Antibody variants against a CopG domain protein

A lone phenylalanine sits on a strand among the many charged side chains of this site on a ribbon-helix-helix CopG domain-containing protein. The binder is an antibody Fv. Every structure and every change in binding described here is a computational prediction, not an observation.

Target sequence: MKKQRNKYIELRIPSKYKNVFYEKRELIKQEIDRILNSQREFKEIESNEIYDERVFFTIDELYYQKLKELANKYNMKISKLIRSIFFKLI

Starting design: VH: EVQLVQSGAEVKKPGSSVKVSCKASGYTFTDHIISWVRQAPGQGLEWMGEIVIDLDIPYYAQKFQGRVTITADESTSTAYMELSSLRSEDTAVYYCARQDGYPDYFFYWGQGTLVTVSS VL: NFMLTQPHSVSESPGKTVTISCTRSSGNIRHGGAQWYQQRPGSAPTTVIYRSSERFSGVPDRFSGSIDSSSNSASLTISGLKTEDEADYYCQSYDIDEYYTVFGGGTKLTVL

Computed backbone of the complex, before any changes:
Amino acid sequence: MKKQRNKYIELRIPSKYKNVFYEKRELIKQEIDRILNSQREFKEIESNEIYDERVFFTIDELYYQKLKELANKYNMKISKLIRSIFFKLI
Amino acid sequence: EVQLVQSGAEVKKPGSSVKVSCKASGYTFTDHIISWVRQAPGQGLEWMGEIVIDLDIPYYAQKFQGRVTITADESTSTAYMELSSLRSEDTAVYYCARQDGYPDYFFYWGQGTLVTVSS
Amino acid sequence: NFMLTQPHSVSESPGKTVTISCTRSSGNIRHGGAQWYQQRPGSAPTTVIYRSSERFSGVPDRFSGSIDSSSNSASLTISGLKTEDEADYYCQSYDIDEYYTVFGGGTKLTVL
């Protein structure tokens, strides 16, 4: 039986949102699950600000595989997917 | 005061490896990224890769993927860059630089290490 | 990977103003930012501009940096040119999604 390990997904966001990002990590996971269960289109969401903060989204390997499939479905990187979902929630 | 002091110049034969050191002082070593940048004679700056020291995560430029290894030793506050399978076009001055935040900006540079690859 | 394109050389007389351009081939330059470094022969680079428009400590206010998102470019402007400004200038930007940095090819500034 293989041991589960955490995956770290690095992404850049405007620094003013650093604390809000970590506060909303469970909401980000909920939105990912909603999108996984939906057939609606998803588009990249960007800010006009400099992305001057490094943050990490920590997930287990099984959830990482779900994210990878979702990112491939929308032809975008996992980091862009998570950032877009975050920008939707703020 | 922040200082980055690199190891001395090296002369290497094609096919060998070189390992350049960068000893940091004057700050908390694990609080910053160390990047490696090289410059061939008469040429521009070329980013090789970096290491996120507190996480021990390296990132490499695509051109050097498979040939470069970037490591750090927290106990000596020293970062290392090893380049293998050396070729004559790897002759360059190799710099380490401390990243002071995002977007990547480098306020402090080592003095540079000349690596000459010749037969 | 993206590229940063700079003119190979620029020249201008003392007291005048010069602008060095830096165009990013892909990805939004505003997100990754643009940094500028000065390098004199035999020396390591020194920071002039970071975060696209911020001057590093001790850099005279006659140096300024800017971003134009519509052309996906950055500019370094040096007013009141002095002979000591003669150097190579490199722009640099970061890929926020692939986690790498790129330097431009460099611009040799001649002051005559």

Antibody residues are marked HC (heavy chain) or LC (light chain) and numbered sequentially along each chain; unmarked residues belong to the target. At the start, HC Leu55 rests on that phenylalanine, Phe56, and HC Glu50 forms a salt bridge with Arg54. LC Arg51 pairs with Asp52, while CDR-L3 meets Arg12 and a basic patch of Lys77, Lys80 and Arg83. Each variant is built from and compared with the incumbent, the best design so far.

1. LC tyrosine 94 to aspartate and LC aspartate 97 to tryptophan, both in CDR-L3, make the design less likely to bind, by the model. LC Tyr94 packs against and hydrogen-bonds to Arg12, and LC Asp97 forms salt bridges with Lys80 and Arg83. The variant has no reliable predicted pose, so its contacts are unknown. Tryptophan cannot supply the lost charge, but either substitution could be responsible.

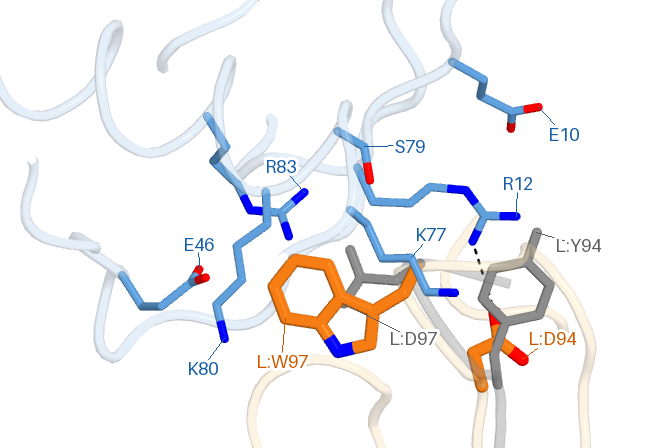
LC tyrosine 94 to aspartate and LC aspartate 97 to tryptophan, with old side chains gray, new ones orange, and target residues including Arg12, Lys80 and Arg83 blue. Throughout, dashed lines are the polar contacts of just the one model drawn; only those that persist from model to model count as bonds in the text.

2. With LC arginine 30 to asparagine and LC isoleucine 96 to tyrosine, the model finds binding less likely. In the incumbent, LC Arg30 of CDR-L1 lies against Asn48, and LC Ile96 touches Arg12 and Tyr51. A tyrosine ring may be too large for the latter spot, although the variant cannot be placed confidently enough to check.

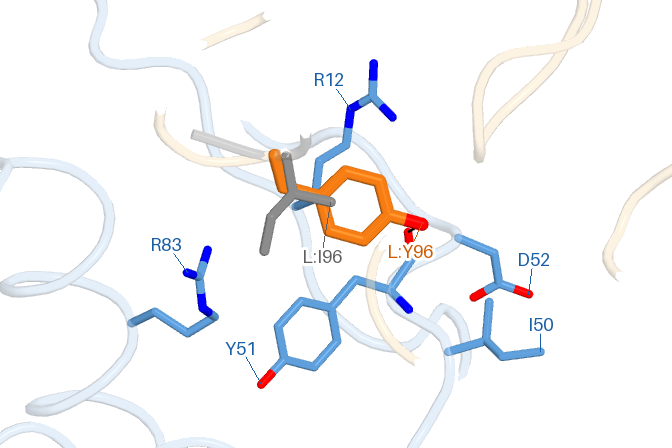
LC isoleucine 96 to tyrosine, with Arg12, Tyr51 and Arg83.

3. LC arginine 30 to aspartate comes with LC glycine 33 to tyrosine, and the modelled chance of binding falls. Within CDR-L1, the first reverses the charge beside Asn48, and the second adds a large ring where glycine only grazes Ile50. No dependable pose results; repulsion from the target's acidic loop and crowding are both plausible causes.

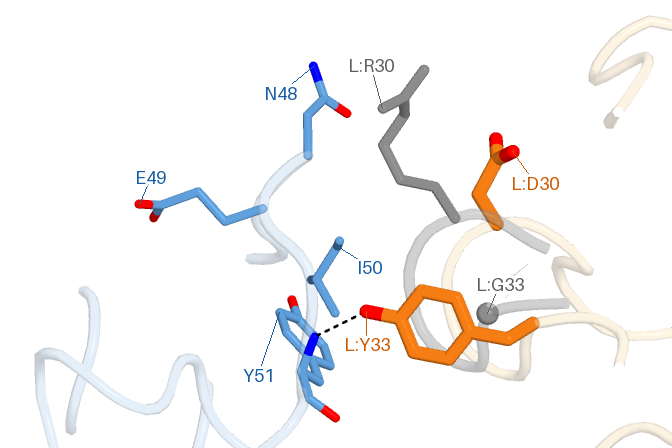
LC glycine 33 to tyrosine and LC arginine 30 to aspartate, with Asn48, Glu49 and Ile50.

4. Changing LC aspartate 97 to glycine and LC glutamate 98 to tyrosine leaves the antibody less likely to bind, by the model. The original carboxylates cover the basic patch, LC Asp97 pairing with Lys80 and Arg83 and LC Glu98 with Lys77. The new arrangement is uncertain, but lost charge complementarity is a natural explanation. The starting design remains the incumbent.

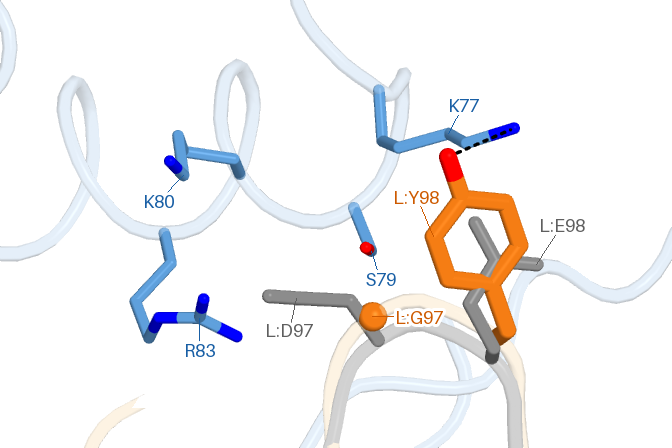
LC aspartate 97 to glycine and LC glutamate 98 to tyrosine, with Lys77, Ser79, Lys80 and Arg83.

5. HC valine 52 to glutamine and LC isoleucine 96 to valine give a design that the model considers more likely to bind. In CDR-H2, HC Val52 scarcely reaches Arg54, whereas the longer, polar glutamine hydrogen-bonds to it. LC Val96, one carbon smaller than isoleucine, preserves the packing against Arg12 and Tyr51. Neither substitution can be credited alone, and both carry forward.

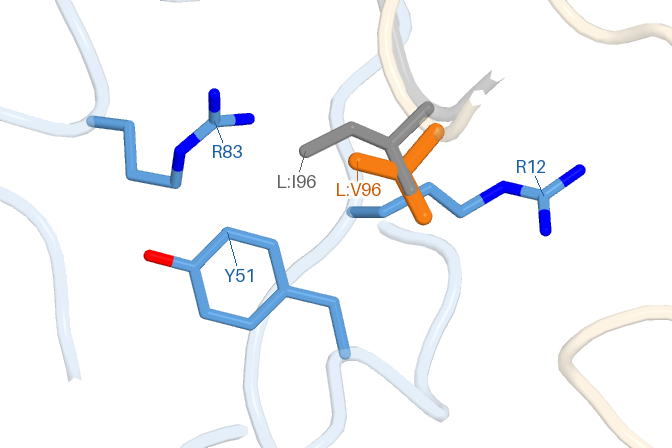
LC isoleucine 96 to valine, with Arg12, Tyr51 and Arg83.

6. HC proline 103 to arginine, in CDR-H3, raises the predicted likelihood of binding. Proline lies against Ile50 and Asp52; arginine keeps the Asp52 contact and adds a salt bridge to Glu53, suggesting that positive charge suits this acidic stretch. Its neighbours adjust too. HC Tyr102 trades packing against Arg12 and Asp52 for a backbone hydrogen bond to Arg54, HC Gln52 switches its hydrogen bond from Arg54 to Glu10, and HC Glu50 regains its salt bridge with Arg54. This variant becomes the incumbent.

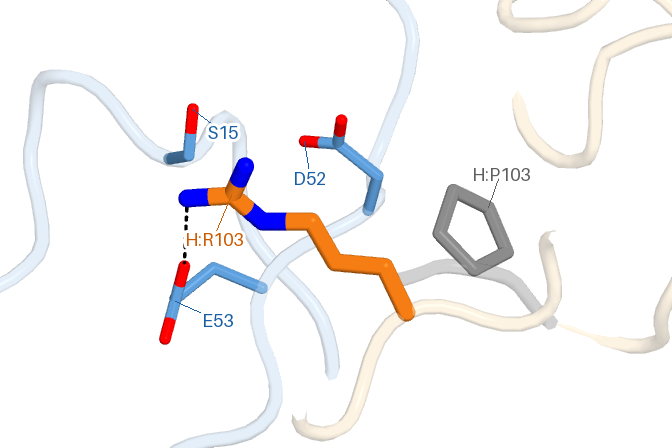
HC proline 103 to arginine, with the old binder laid onto the new pose beside Ser15, Asp52 and Glu53.

7. After HC arginine 103 to glutamate and LC arginine 51 to proline, binding is far less likely, by the model. These arginines form salt bridges with Glu53 and Asp52, respectively. Glutamate would set acid against acid, while proline removes a charge and may distort CDR-L2. Both explanations are inferences, since the variant has no trustworthy pose.

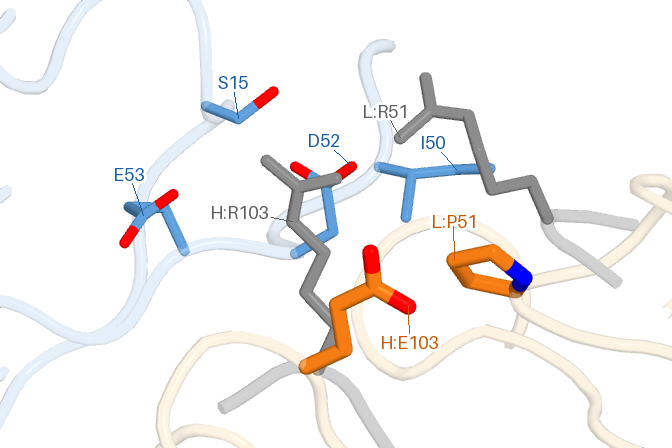
HC arginine 103 to glutamate and LC arginine 51 to proline, with Ile50, Asp52 and Glu53.

8. HC glutamine 52 to asparagine with LC histidine 31 to tryptophan is predicted to be about as likely to bind as the incumbent. The shorter amide loses the Glu10 hydrogen bond and only brushes Phe56. Tryptophan retains most of histidine's contacts, including packing against Glu46 and Tyr51 and the backbone pairing with Tyr51, but drops a further hydrogen bond to that tyrosine. Elsewhere, HC Leu55 gains contact with Tyr8, while HC Glu50 comes near the like-charged Glu10. Gains and losses may cancel, and neither substitution is kept.

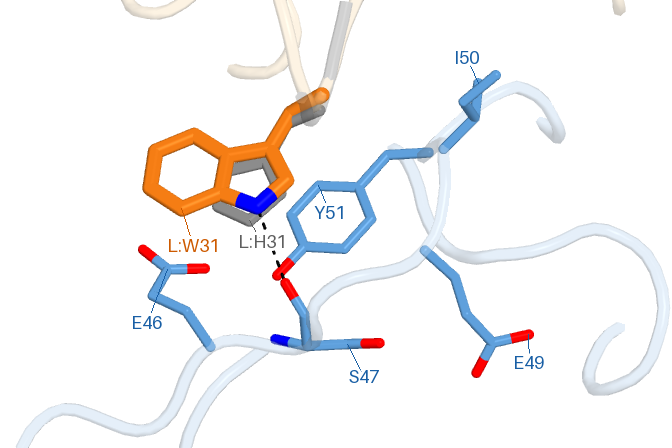
LC histidine 31 to tryptophan, with Glu46, Ser47 and Tyr51.

9. LC arginine 51 to methionine and LC aspartate 97 to glycine sharply lower the modelled chance of binding. Methionine is long like arginine but cannot form its salt bridge with Asp52. Glycine lacks the carboxylate that engages Ser79 and Arg83 in the incumbent. The pose is unresolved, perhaps because charge pairing disappears at separate parts of the site at once.

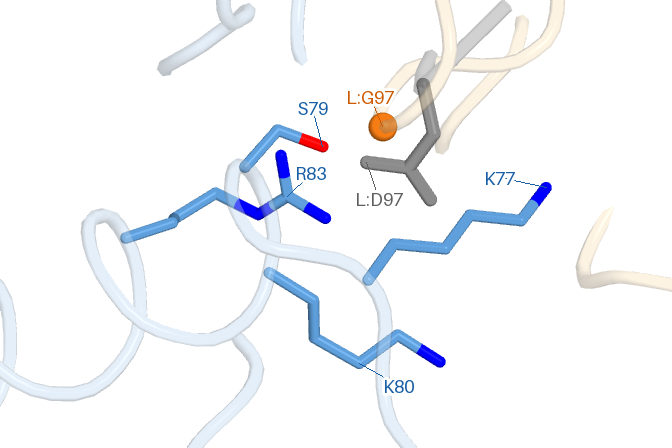
LC aspartate 97 to glycine, with Lys77, Ser79, Lys80 and Arg83.

10. With HC glutamine 52 to valine and LC tyrosine 99 to proline, the design is more likely to bind, by the model. The restored valine packs against Phe56 in place of glutamine's hydrogen bond to Glu10. Proline gives up tyrosine's packing and hydrogen bond at Glu10, only skimming that residue and Arg12. Meanwhile HC Ile33 settles against Arg54, and HC Leu55 and HC Ile57 against Tyr8. Broader nonpolar packing, or a stiffer CDR-L3, may outweigh the lost polar contacts. Both substitutions enter the new incumbent.

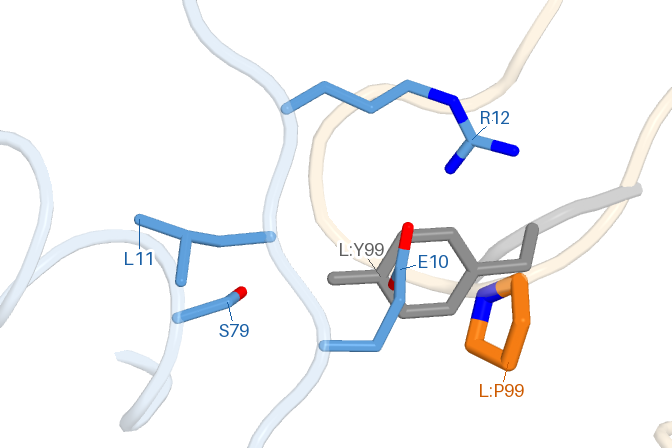
LC tyrosine 99 to proline, with Glu10, Leu11 and Arg12.

11. HC glutamine 99 to asparagine and LC proline 99 to asparagine leave the predicted likelihood of binding essentially unchanged. HC Gln99 hardly meets Arg54, and its shorter replacement has no lasting target contact. LC Asn99 packs against Glu10, and HC Arg103 recovers a salt bridge with Glu53. These additions bring no clear benefit, and proline's rigidity appears dispensable. The incumbent stays.

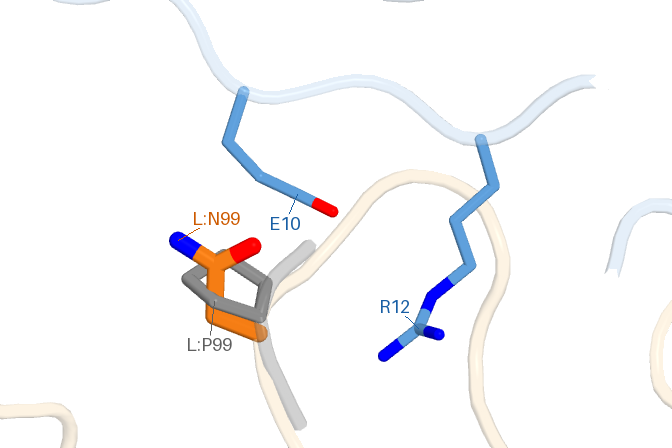
LC proline 99 to asparagine, with Glu10 and Arg12.

12. HC leucine 55 to tryptophan and HC tyrosine 59 to tryptophan make binding neither clearly more nor less likely, by the model. Both original CDR-H2 residues touch Phe56. HC Trp55 keeps that contact while exchanging Tyr8 for Gln4, but HC Trp59 finds no steady partner. The larger rings seem to redistribute the packing without improving it, and they are not retained.

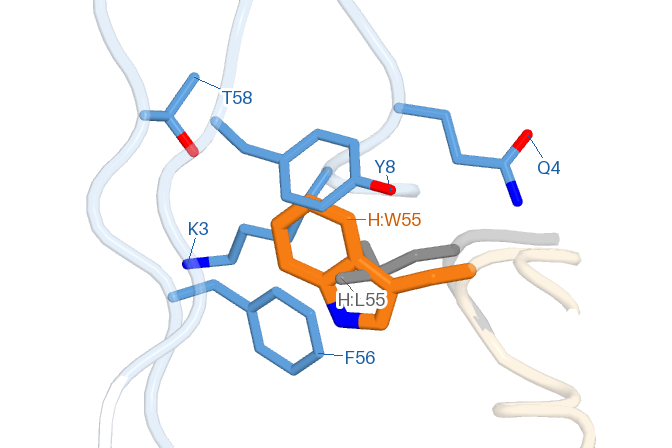
HC leucine 55 to tryptophan, with Gln4, Tyr8 and Phe56.

13. LC valine 96 to aspartate, made alone, leaves the modelled chance of binding about level. Packing against Tyr51 disappears, as does the backbone hydrogen bond from LC Glu98 to Arg12, while LC Asp97 gains contact with Lys77. The substituted residue still bonds to Arg83 through its backbone, which may explain why a small side chain of quite different chemistry is tolerated. Valine stays.

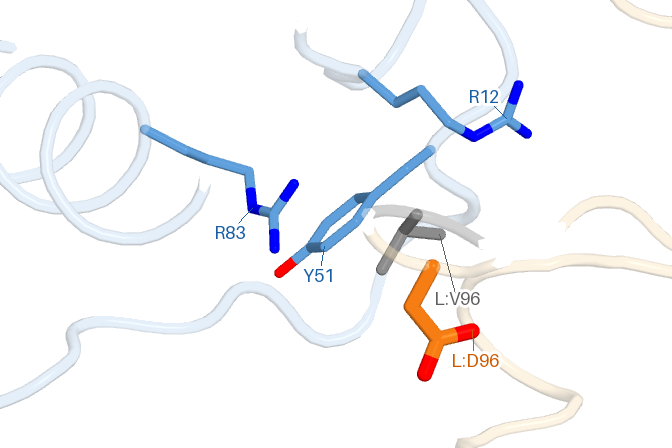
LC valine 96 to aspartate, with Arg12, Tyr51 and Arg83.

14. For HC valine 52 to isoleucine and HC tyrosine 102 to lysine, the model finds binding about equally likely. Isoleucine covers Phe56 much as valine does. Lysine loses tyrosine's packing against Arg54 and Phe56 and its backbone pairing with Arg54, making only glancing contact with Asp52 and Glu53. The contacts do not explain why this costs so little. The incumbent is unchanged.

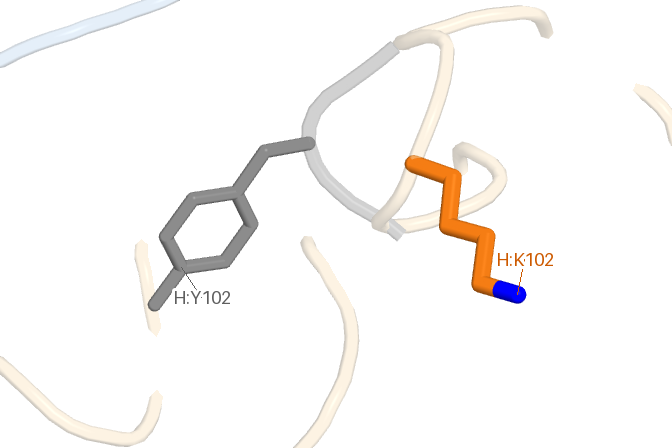
HC tyrosine 102 to lysine, with the old binder laid onto the new pose and no target residue near enough to draw.

15. LC glycine 33 to glutamate and LC aspartate 97 to glycine produce a design far less likely to bind, by the model. Glutamate packs against Ile50, which glycine only grazes, but brings negative charge close to Asp52. LC Gly97 loses the Ser79 hydrogen bond and the salt bridges to Lys80 and Arg83. Added repulsion and lost attraction may both contribute, and neither substitution is kept.

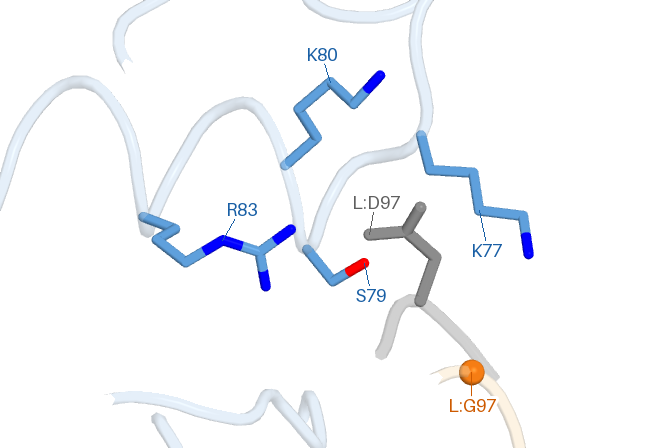
LC aspartate 97 to glycine, beside Lys77, Ser79, Lys80 and Arg83.

The best design overall is variant 10, which the model finds far more likely to bind than the start. It differs by HC proline 103 to arginine, LC isoleucine 96 to valine and LC tyrosine 99 to proline.

Final design: VH: EVQLVQSGAEVKKPGSSVKVSCKASGYTFTDHIISWVRQAPGQGLEWMGEIVIDLDIPYYAQKFQGRVTITADESTSTAYMELSSLRSEDTAVYYCARQDGYRDYFFYWGQGTLVTVSS VL: NFMLTQPHSVSESPGKTVTISCTRSSGNIRHGGAQWYQQRPGSAPTTVIYRSSERFSGVPDRFSGSIDSSSNSASLTISGLKTEDEADYYCQSYDVDEPYTVFGGGTKLTVL

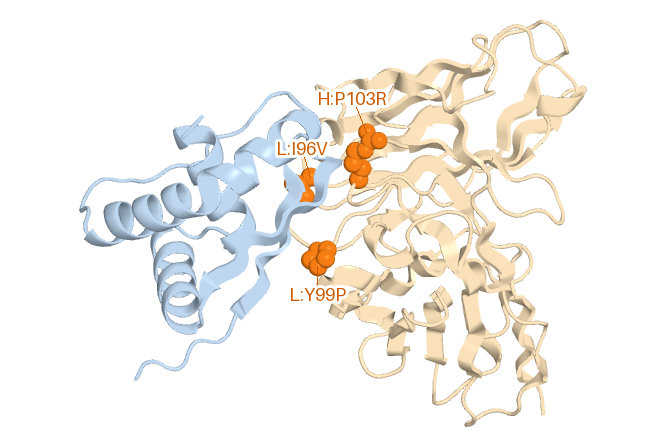
The whole final complex, with the target pale blue, the binder pale orange and side chains that differ from the start as orange spheres.

The predictions favor a binder that matches this target's charges patch by patch. The basic patch takes carboxylates, with LC Asp97 facing Lys80 and Arg83 and LC Glu98 facing Lys77. Likewise, HC Glu50 pairs with Arg54, and HC Asp104 with both Arg12 and Arg54. The acidic Asp52 and Glu53 suit arginines at LC 51 and HC 103, and the latter is the only improvement traced to a single substitution. Every variant that replaces LC Asp97 or LC Arg51 fares worse, though always alongside another change.

Around Phe56 and Tyr8, the predictions lean toward nonpolar side chains at HC 52, 55 and 57, with no evident gain from extra bulk. A ring at LC 31, histidine or tryptophan, fits against Glu46 and Tyr51. LC 96 accepts small side chains, and LC 99 and HC 102 appear tolerant. The changes to avoid, as far as paired substitutions can show, are stripping the charge from LC 51 or LC 97, placing acids near Asp52 and Glu53, and enlarging LC Gly33; replacing LC Arg30 or LC Tyr94 also warrants caution.